User: The target is a dinitrogenase iron-molybdenum cofactor biosynthesis domain-containing protein.

Target sequence: MRVAIPTKNNRIDPQYSRAAEFTIYEIEIELVKKKEVVPLGKTAIADFLTEQDINAVICGNIRSSARNILRAKRIELTYGVLGEVDDVMIRYLSGERLGDIDENAYWKAGREGE

Starting nanobody, numbered sequentially: QVQLVESGGGVVQPGRSLRLSCAASGFTSSIALMGWYRQAPGKQRELVASIFIRDGDINYADSVKGRFTISRDNSKNTMYLQMNSLKPEDTAVYYCATLLSLDGDFESYWGQGTQVTVSS

Structure prediction before any mutation:
Amino acid sequence: MRVAIPTKNNRIDPQYSRAAEFTIYEIEIELVKKKEVVPLGKTAIADFLTEQDINAVICGNIRSSARNILRAKRIELTYGVLGEVDDVMIRYLSGERLGDIDENAYWKAGREGE
Amino acid sequence: QVQLVESGGGVVQPGRSLRLSCAASGFTSSIALMGWYRQAPGKQRELVASIFIRDGDINYADSVKGRFTISRDNSKNTMYLQMNSLKPEDTAVYYCATLLSLDGDFESYWGQGTQVTVSS
């Protein structure tokens, strides 16, 4: 399983669509096997995620149009998350519910971009 | 060398209790996460309970919440899983694991596992 986090200075970039790089964690048996930071370059984020075989994204603010693209690609999404990427990954692996997300947020039209 | 040794597994009747221990040794860097995992026959390994060491935050799988309690003894690098009100579906090999954080990288370590069997 490969998890991508849009990154700026080892922290989650608050704006998914503005990210210049991603930290990518390879997870095996619920623990980290590999970590790498990969620049986006000129590639569109959705194409980059496909190229990197990403299964899940953890990010900050993300508009509903981008959320729908990830859902269509069967990429799991956790959003409304801030902080150091390694701390976020530790909490994710611990089973903590991340972010400020309403449990029905992907069903509610008024929660876009938070 | 990093070593994790589980103990306390066994065969018990439904509704009884067991206490698992995980002795950790040989660490040269900070432990970031400690946890208990289990694998039933023919199933994937799943998280049971975890401790985020820096903040002390504890998380449980929904299936064990209210029945199992994770704890640790900081002075001995020992982690425990108190398993109460055991059910047949808790039958599995139980593993302890640690995630170390060192210089912006991660290392993962697993114990050998201890069998827990719940049957009438």

Model: All structures and binding outcomes here are computed predictions, not measurements.

User: Suppose the binder carries Phe106 to Leu. Does it become a poorer binder?

Model: No, it is predicted to be a better one, and becomes the template, the design that further replacements build on. In CDR3, leucine keeps phenylalanine's contacts with target Tyr25, Val32, Asp86 and Ile90 and adds Met89, perhaps fitting this mostly nonpolar patch more easily. The binder shifts, bringing its framework Tyr37 against target Ile29 and Leu31 while loosening contact with Leu93 and Ser94.

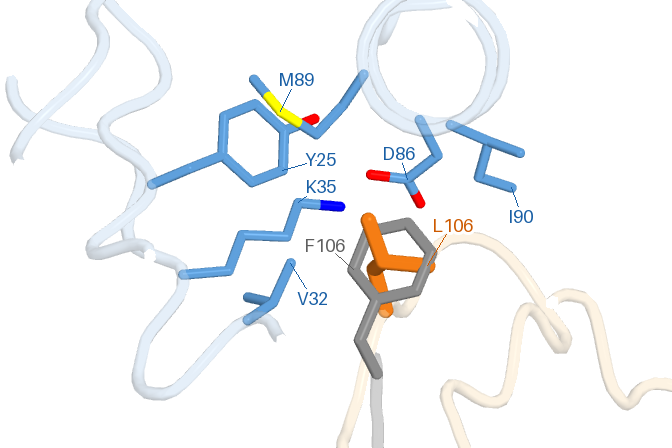
Phe106 to Leu, old side chain gray and new orange, with target Tyr25, Val32, Met89 and Ile90 in blue. These views use one predicted model apiece and draw its polar contacts as dashes; the text follows the consensus of the predictions, so the two can differ.

User: With Ser29 to Phe and Asp105 to Thr, does it bind less or more avidly than the template?

Model: Far less avidly, by prediction. CDR1's Ser29 has no lasting target contact, and CDR3's Asp105 only grazes target Lys35 and Asp86. The variant cannot be placed reliably, and those sparse contacts do not explain why.

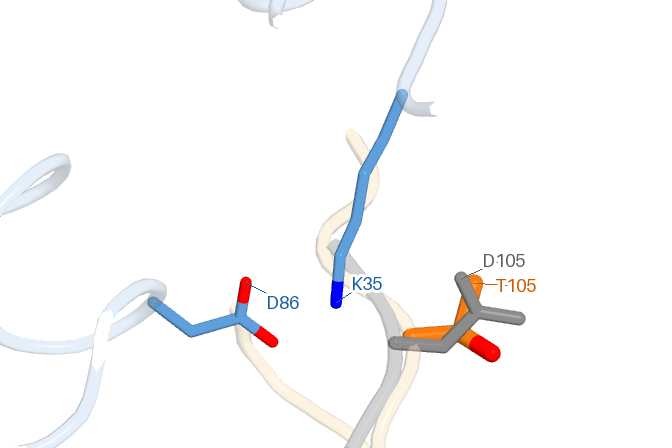
Asp105 to Thr, with target Lys35 and Asp86.

User: Is Asp105 to Lys harmful or helpful to the complex?

Model: Helpful in the model, and it joins the template. Both side chains only brush target Lys35 and Asp86. With no new contact, the gain may come from removing a negative charge near Asp86.

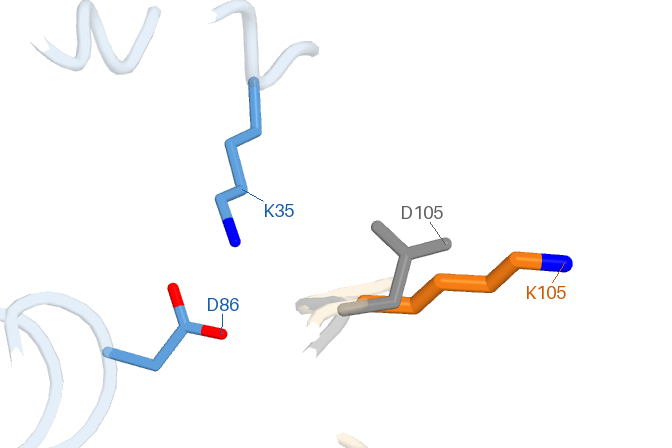
Asp105 to Lys, with target Lys35 and Asp86.

User: Is Gly104 to Arg an upgrade?

Model: No, a large predicted downgrade. This CDR3 position keeps its backbone hydrogen bond to target Lys35, and arginine reaches target Asn10. However, binder Tyr37 and Leu47 lose their hold on target Ile29 and Glu30. The loop may need glycine's flexibility.

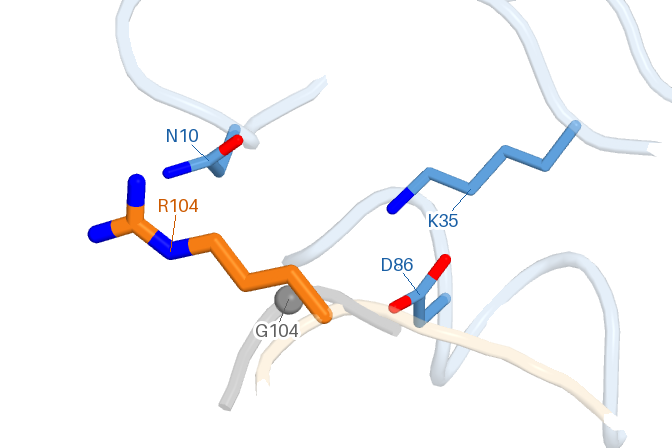
Gly104 to Arg, with target Asn10, Lys35 and Asp86.

User: Is Arg54 to Gly a gain-of-affinity replacement?

Model: No, predicted affinity falls sharply. CDR2's Arg54 forms a salt bridge with target Asp87 in this template, and with glycine no dependable complex emerges. Losing that charge pair or loosening the loop could be responsible.

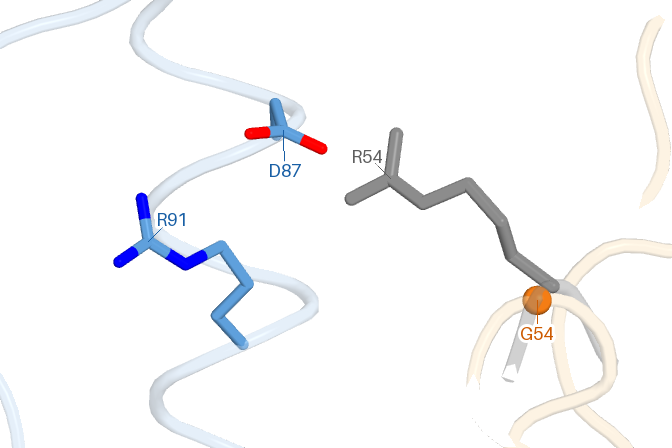
Arg54 to Gly, overlaid on the template's pose, with target Asp87 and Arg91.

User: Suppose this step reverts Leu106 to Phe. Is the binder poorer?

Model: Yes, it is expected to be much poorer. The ring loses target Tyr25 and reaches Leu93, and the binder sits differently. This suggests that leucine's smaller, branched shape suits the patch better.

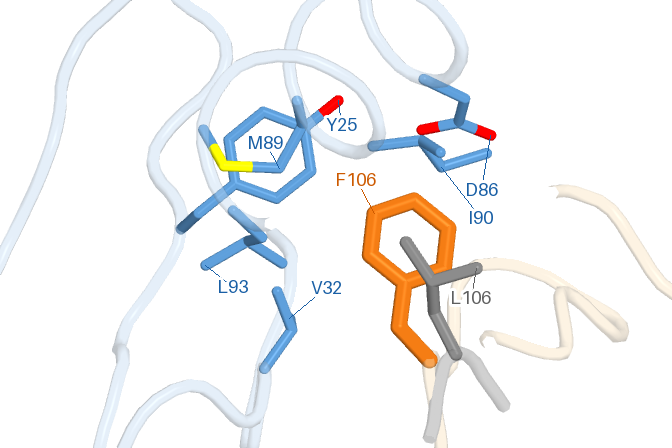
Leu106 to Phe, the template overlaid on the new pose, with target Tyr25, Met89 and Leu93.

User: Does the Phe52 to Leu variant bind less or more avidly?

Model: Less avidly, as modelled. CDR2's Phe52 rests against target Ser94, while leucine also reaches Ile90 and Arg91. Yet the framework contacts from Tyr37 to target Ile29 and from Leu47 to target Glu30 disappear, which may outweigh the additions.

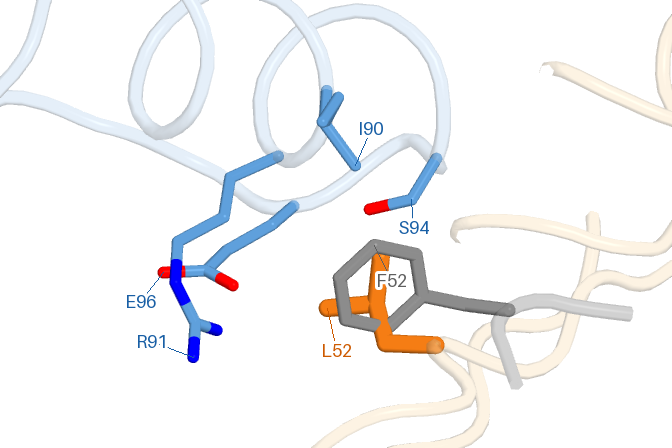
Phe52 to Leu, with target Ile90, Arg91 and Ser94.

User: Are Leu33 to Ile and Leu106 to Phe together harmful or helpful?

Model: Very harmful, by prediction. In CDR1, position 33 goes from grazing target Glu30 to lying against Ile90 and Ser94, while binder Phe106 adds target Leu93. The binder shifts, and its Ser108 loses a hydrogen bond to target Val32. Phenylalanine alone is already costly, so isoleucine's share is unclear.

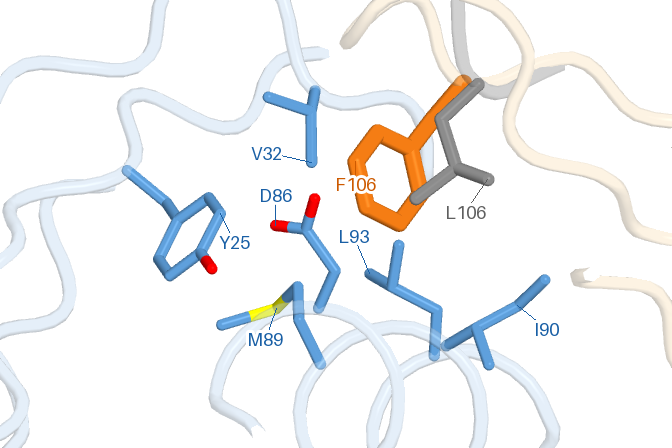
Leu106 to Phe, the template overlaid on the new pose, with target Val32, Ile90 and Leu93.

User: Is Asn59 to Tyr an upgrade?

Model: No, a steep computed downgrade. Asparagine in CDR2 hardly meets target Ser94, whereas tyrosine presses against Ser94 and Gly95. Its bulk may drive the accompanying shift, which separates binder Tyr37 and Leu47 from target Ile29 and Glu30.

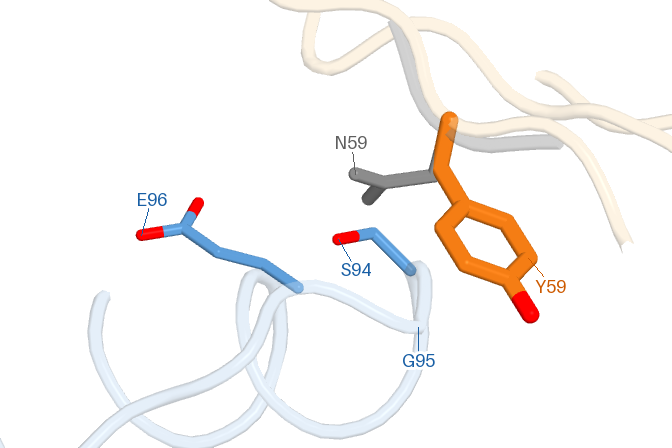
Asn59 to Tyr, the template overlaid on the new pose, with target Ser94 and Gly95.

User: Do Asp57 to Thr and Ser101 to Lys bring a gain of affinity?

Model: Yes, predicted affinity improves, and both enter the template. CDR3's Ser101 only skims target Asp86 and Ile90, while lysine lies along both and forms salt bridges with Glu84 and Asp87. CDR2's position 57 gains just a light touch on target Ser94. Charge pairing is a plausible cause, but this step isolates neither replacement.

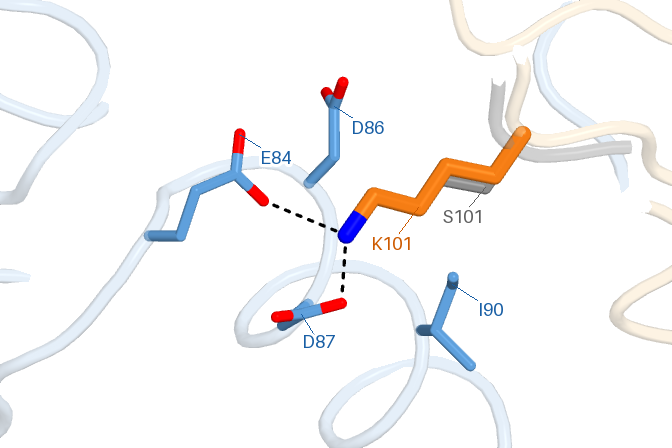
Ser101 to Lys, with target Glu84, Asp86, Asp87 and Ile90.

User: Suppose Ala32 to Lys and Leu106 to Arg are present. Is the binder poorer?

Model: Yes, far poorer in the prediction, with no reliable placement. CDR1's Ala32 contacts target Ile90, and binder Leu106 occupies the adjoining nonpolar patch. Long, charged side chains probably fit badly here, though either could be responsible.

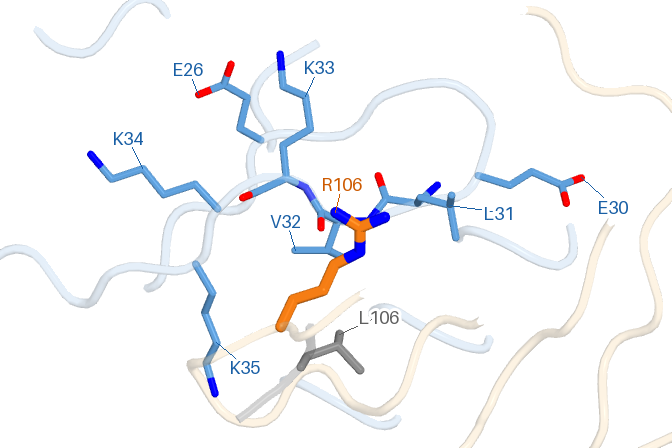
Leu106 to Arg, overlaid on the template's pose, with target Leu31, Val32 and Lys35.

User: Does the Ser108 to Leu variant bind less or more avidly?

Model: Much less avidly, by computation. This CDR3 serine sits against target Leu31 and hydrogen-bonds to the backbone of Val32. Leucine yields no trustworthy complex, suggesting that this spot needs a small, polar side chain.

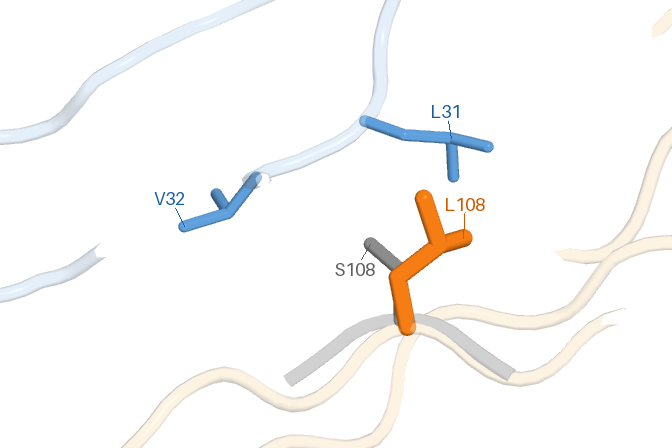
Ser108 to Leu, overlaid on the template's pose, with target Leu31 and Val32.

User: Is Phe52 to Leu with Arg54 to Ser harmful or helpful?

Model: Strongly harmful in the model. Binder Phe52 now lies against target Glu30, Leu93 and Ser94, while leucine meets only Arg91. Binder position 54 merely grazes target Arg91 with either side chain, so lost ring packing is a possible cause.

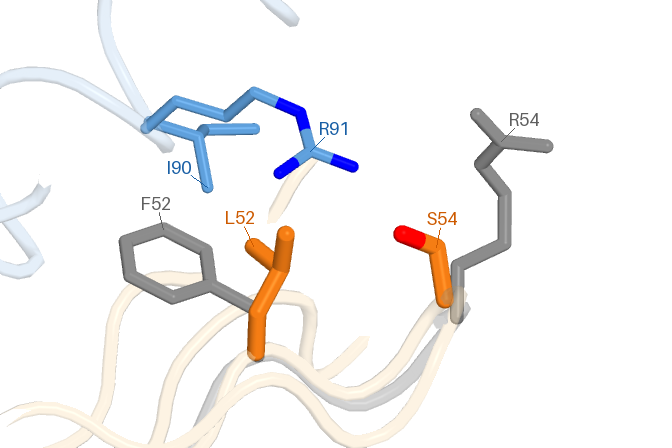
Phe52 to Leu and Arg54 to Ser, the template overlaid on the new pose, with target Ile90 and Arg91.

User: Is Phe52 to Leu alone an upgrade on this template?

Model: No, a large predicted downgrade, even with Arg54 kept. Leucine only skims target Ile90, Arg91 and Glu96, and binder Tyr37 and Leu47 again release target Ile29 and Glu30. The penalty is greater than on the earlier template, perhaps because the ring now does more.

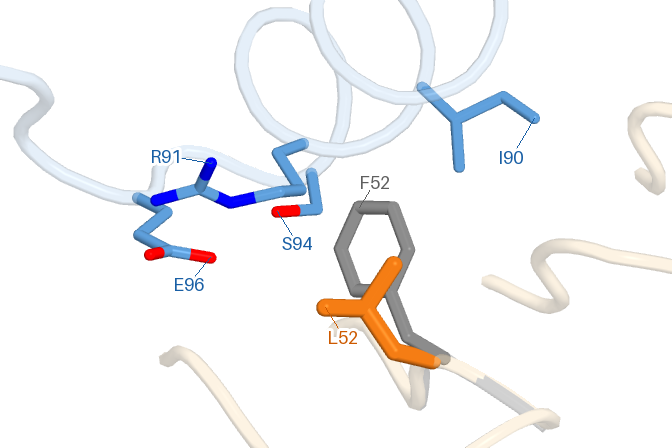
Phe52 to Leu, the template overlaid on the new pose, with target Ile90, Arg91 and Glu96.

User: Do Asp103 to Gly and Lys105 to Thr raise affinity?

Model: No, predicted affinity is about unchanged, and the template stays. CDR3's position 103 has no lasting contact either way, and threonine only brushes target Lys35 and Asp86. Avoiding aspartate at 105 may matter more than having lysine, though the paired replacement clouds this.

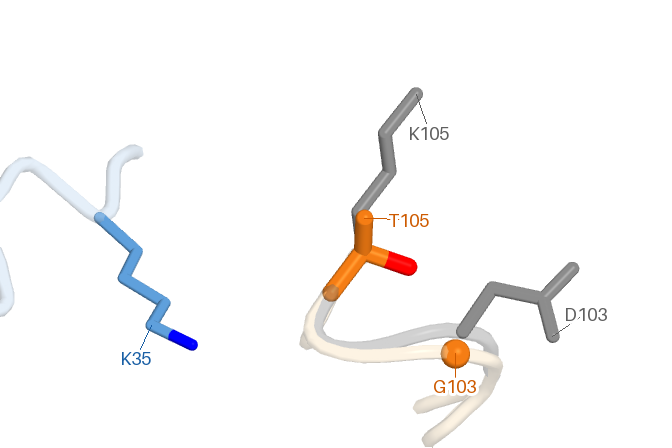
Asp103 to Gly and Lys105 to Thr, with target Lys35.

User: Suppose it carries Ala32 to Phe and Ser50 to Lys. Does it bind more poorly?

Model: Yes, far more poorly, as modelled. Binder position 32 still contacts target Ile90. In CDR2, lysine turns serine's hydrogen bond with target Glu30 into a salt bridge, but binder Leu47, Phe52 and Asn59 all lose that glutamate. The bridge may not repay those losses, although neither replacement is isolated.

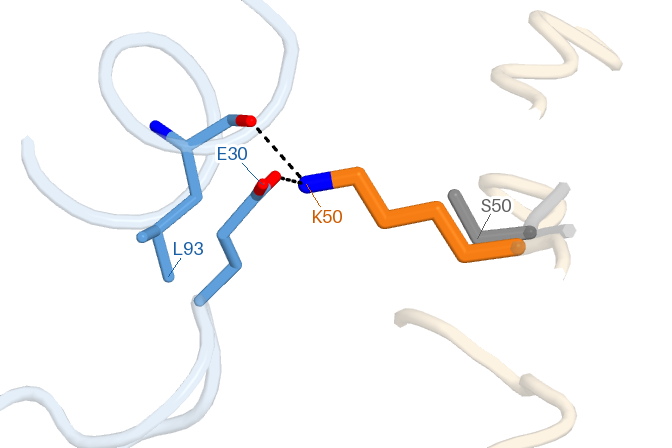
Ser50 to Lys, with target Glu30 and Leu93.

User: Does the Phe52 to Asn variant bind less or more avidly?

Model: Far less avidly, by prediction. Asparagine gives up the ring's packing against target Glu30, Leu93 and Ser94 and scarcely reaches Ile90 and Arg91. It seems unable to replace that broad surface.

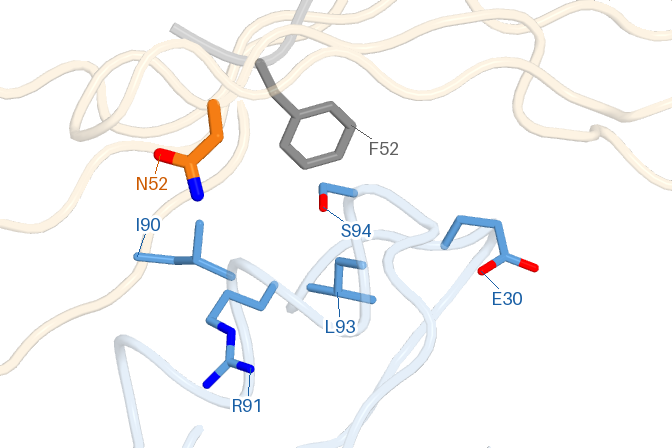
Phe52 to Asn, with target Glu30, Leu93 and Ser94.

User: Is Phe52 to Met harmful or helpful?

Model: It is predicted to be very harmful. Methionine keeps target Ser94 but trades Glu30 and Leu93 for Ile90 and Arg91, while binder Ser50 and Asn59 lose their hydrogen bonds to target Glu30. Being nonpolar is apparently not enough here.

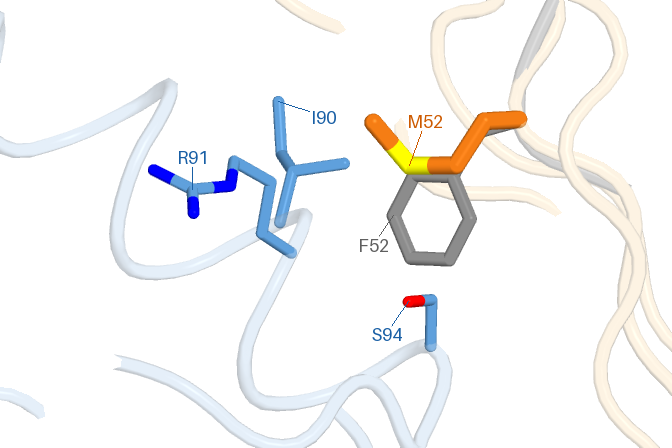
Phe52 to Met, the template overlaid on the new pose, with target Ile90, Arg91 and Ser94.

User: Which design is best overall?

Model: The template carrying Asp57 to Thr, Ser101 to Lys, Asp105 to Lys and Phe106 to Leu. It is predicted to bind far better than the start, with a confidently modelled interface.

Its sequence: QVQLVESGGGVVQPGRSLRLSCAASGFTSSIALMGWYRQAPGKQRELVASIFIRDGTINYADSVKGRFTISRDNSKNTMYLQMNSLKPEDTAVYYCATLLKLDGKLESYWGQGTQVTVSS

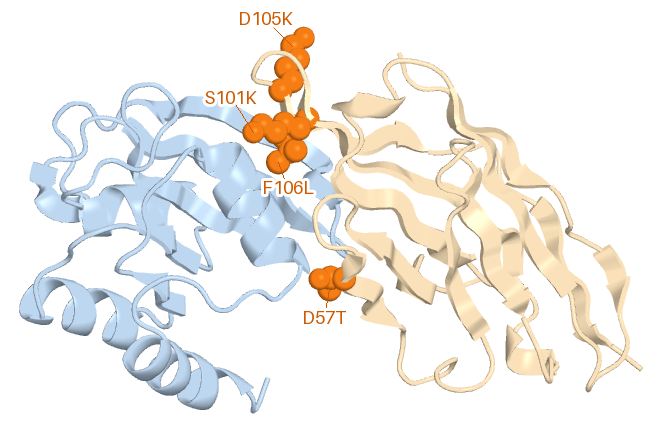
The final complex, target pale blue and binder pale orange, with side chains that differ from the start as orange spheres.

User: What does this target want from a binder?

Model: In CDR3, the predictions favor leucine at 106 against target Tyr25, Val32, Met89 and Ile90, a small hydrogen-bonding serine at 108, and glycine at 104. They also favor complementing the target's acidic Glu84, Asp86 and Asp87, with no negative charge at binder position 105 and lysine at 101, seen only alongside Thr57.

In CDR2, they favor phenylalanine's ring at 52, with small, polar Ser50 and Asn59 bonding to target Glu30. Framework Tyr37 and Leu47 complete the hold on target Ile29, Glu30 and Leu31, and binder Ala32 rests on target Ile90.

They disfavor phenylalanine at 106, positive charges at 32 and 106 together, bulk at 59, 104 or 108, glycine at 54, and leucine, methionine or asparagine at 52. New contacts that cost the hold on target Ile29 and Glu30 are repeatedly predicted to be a poor trade.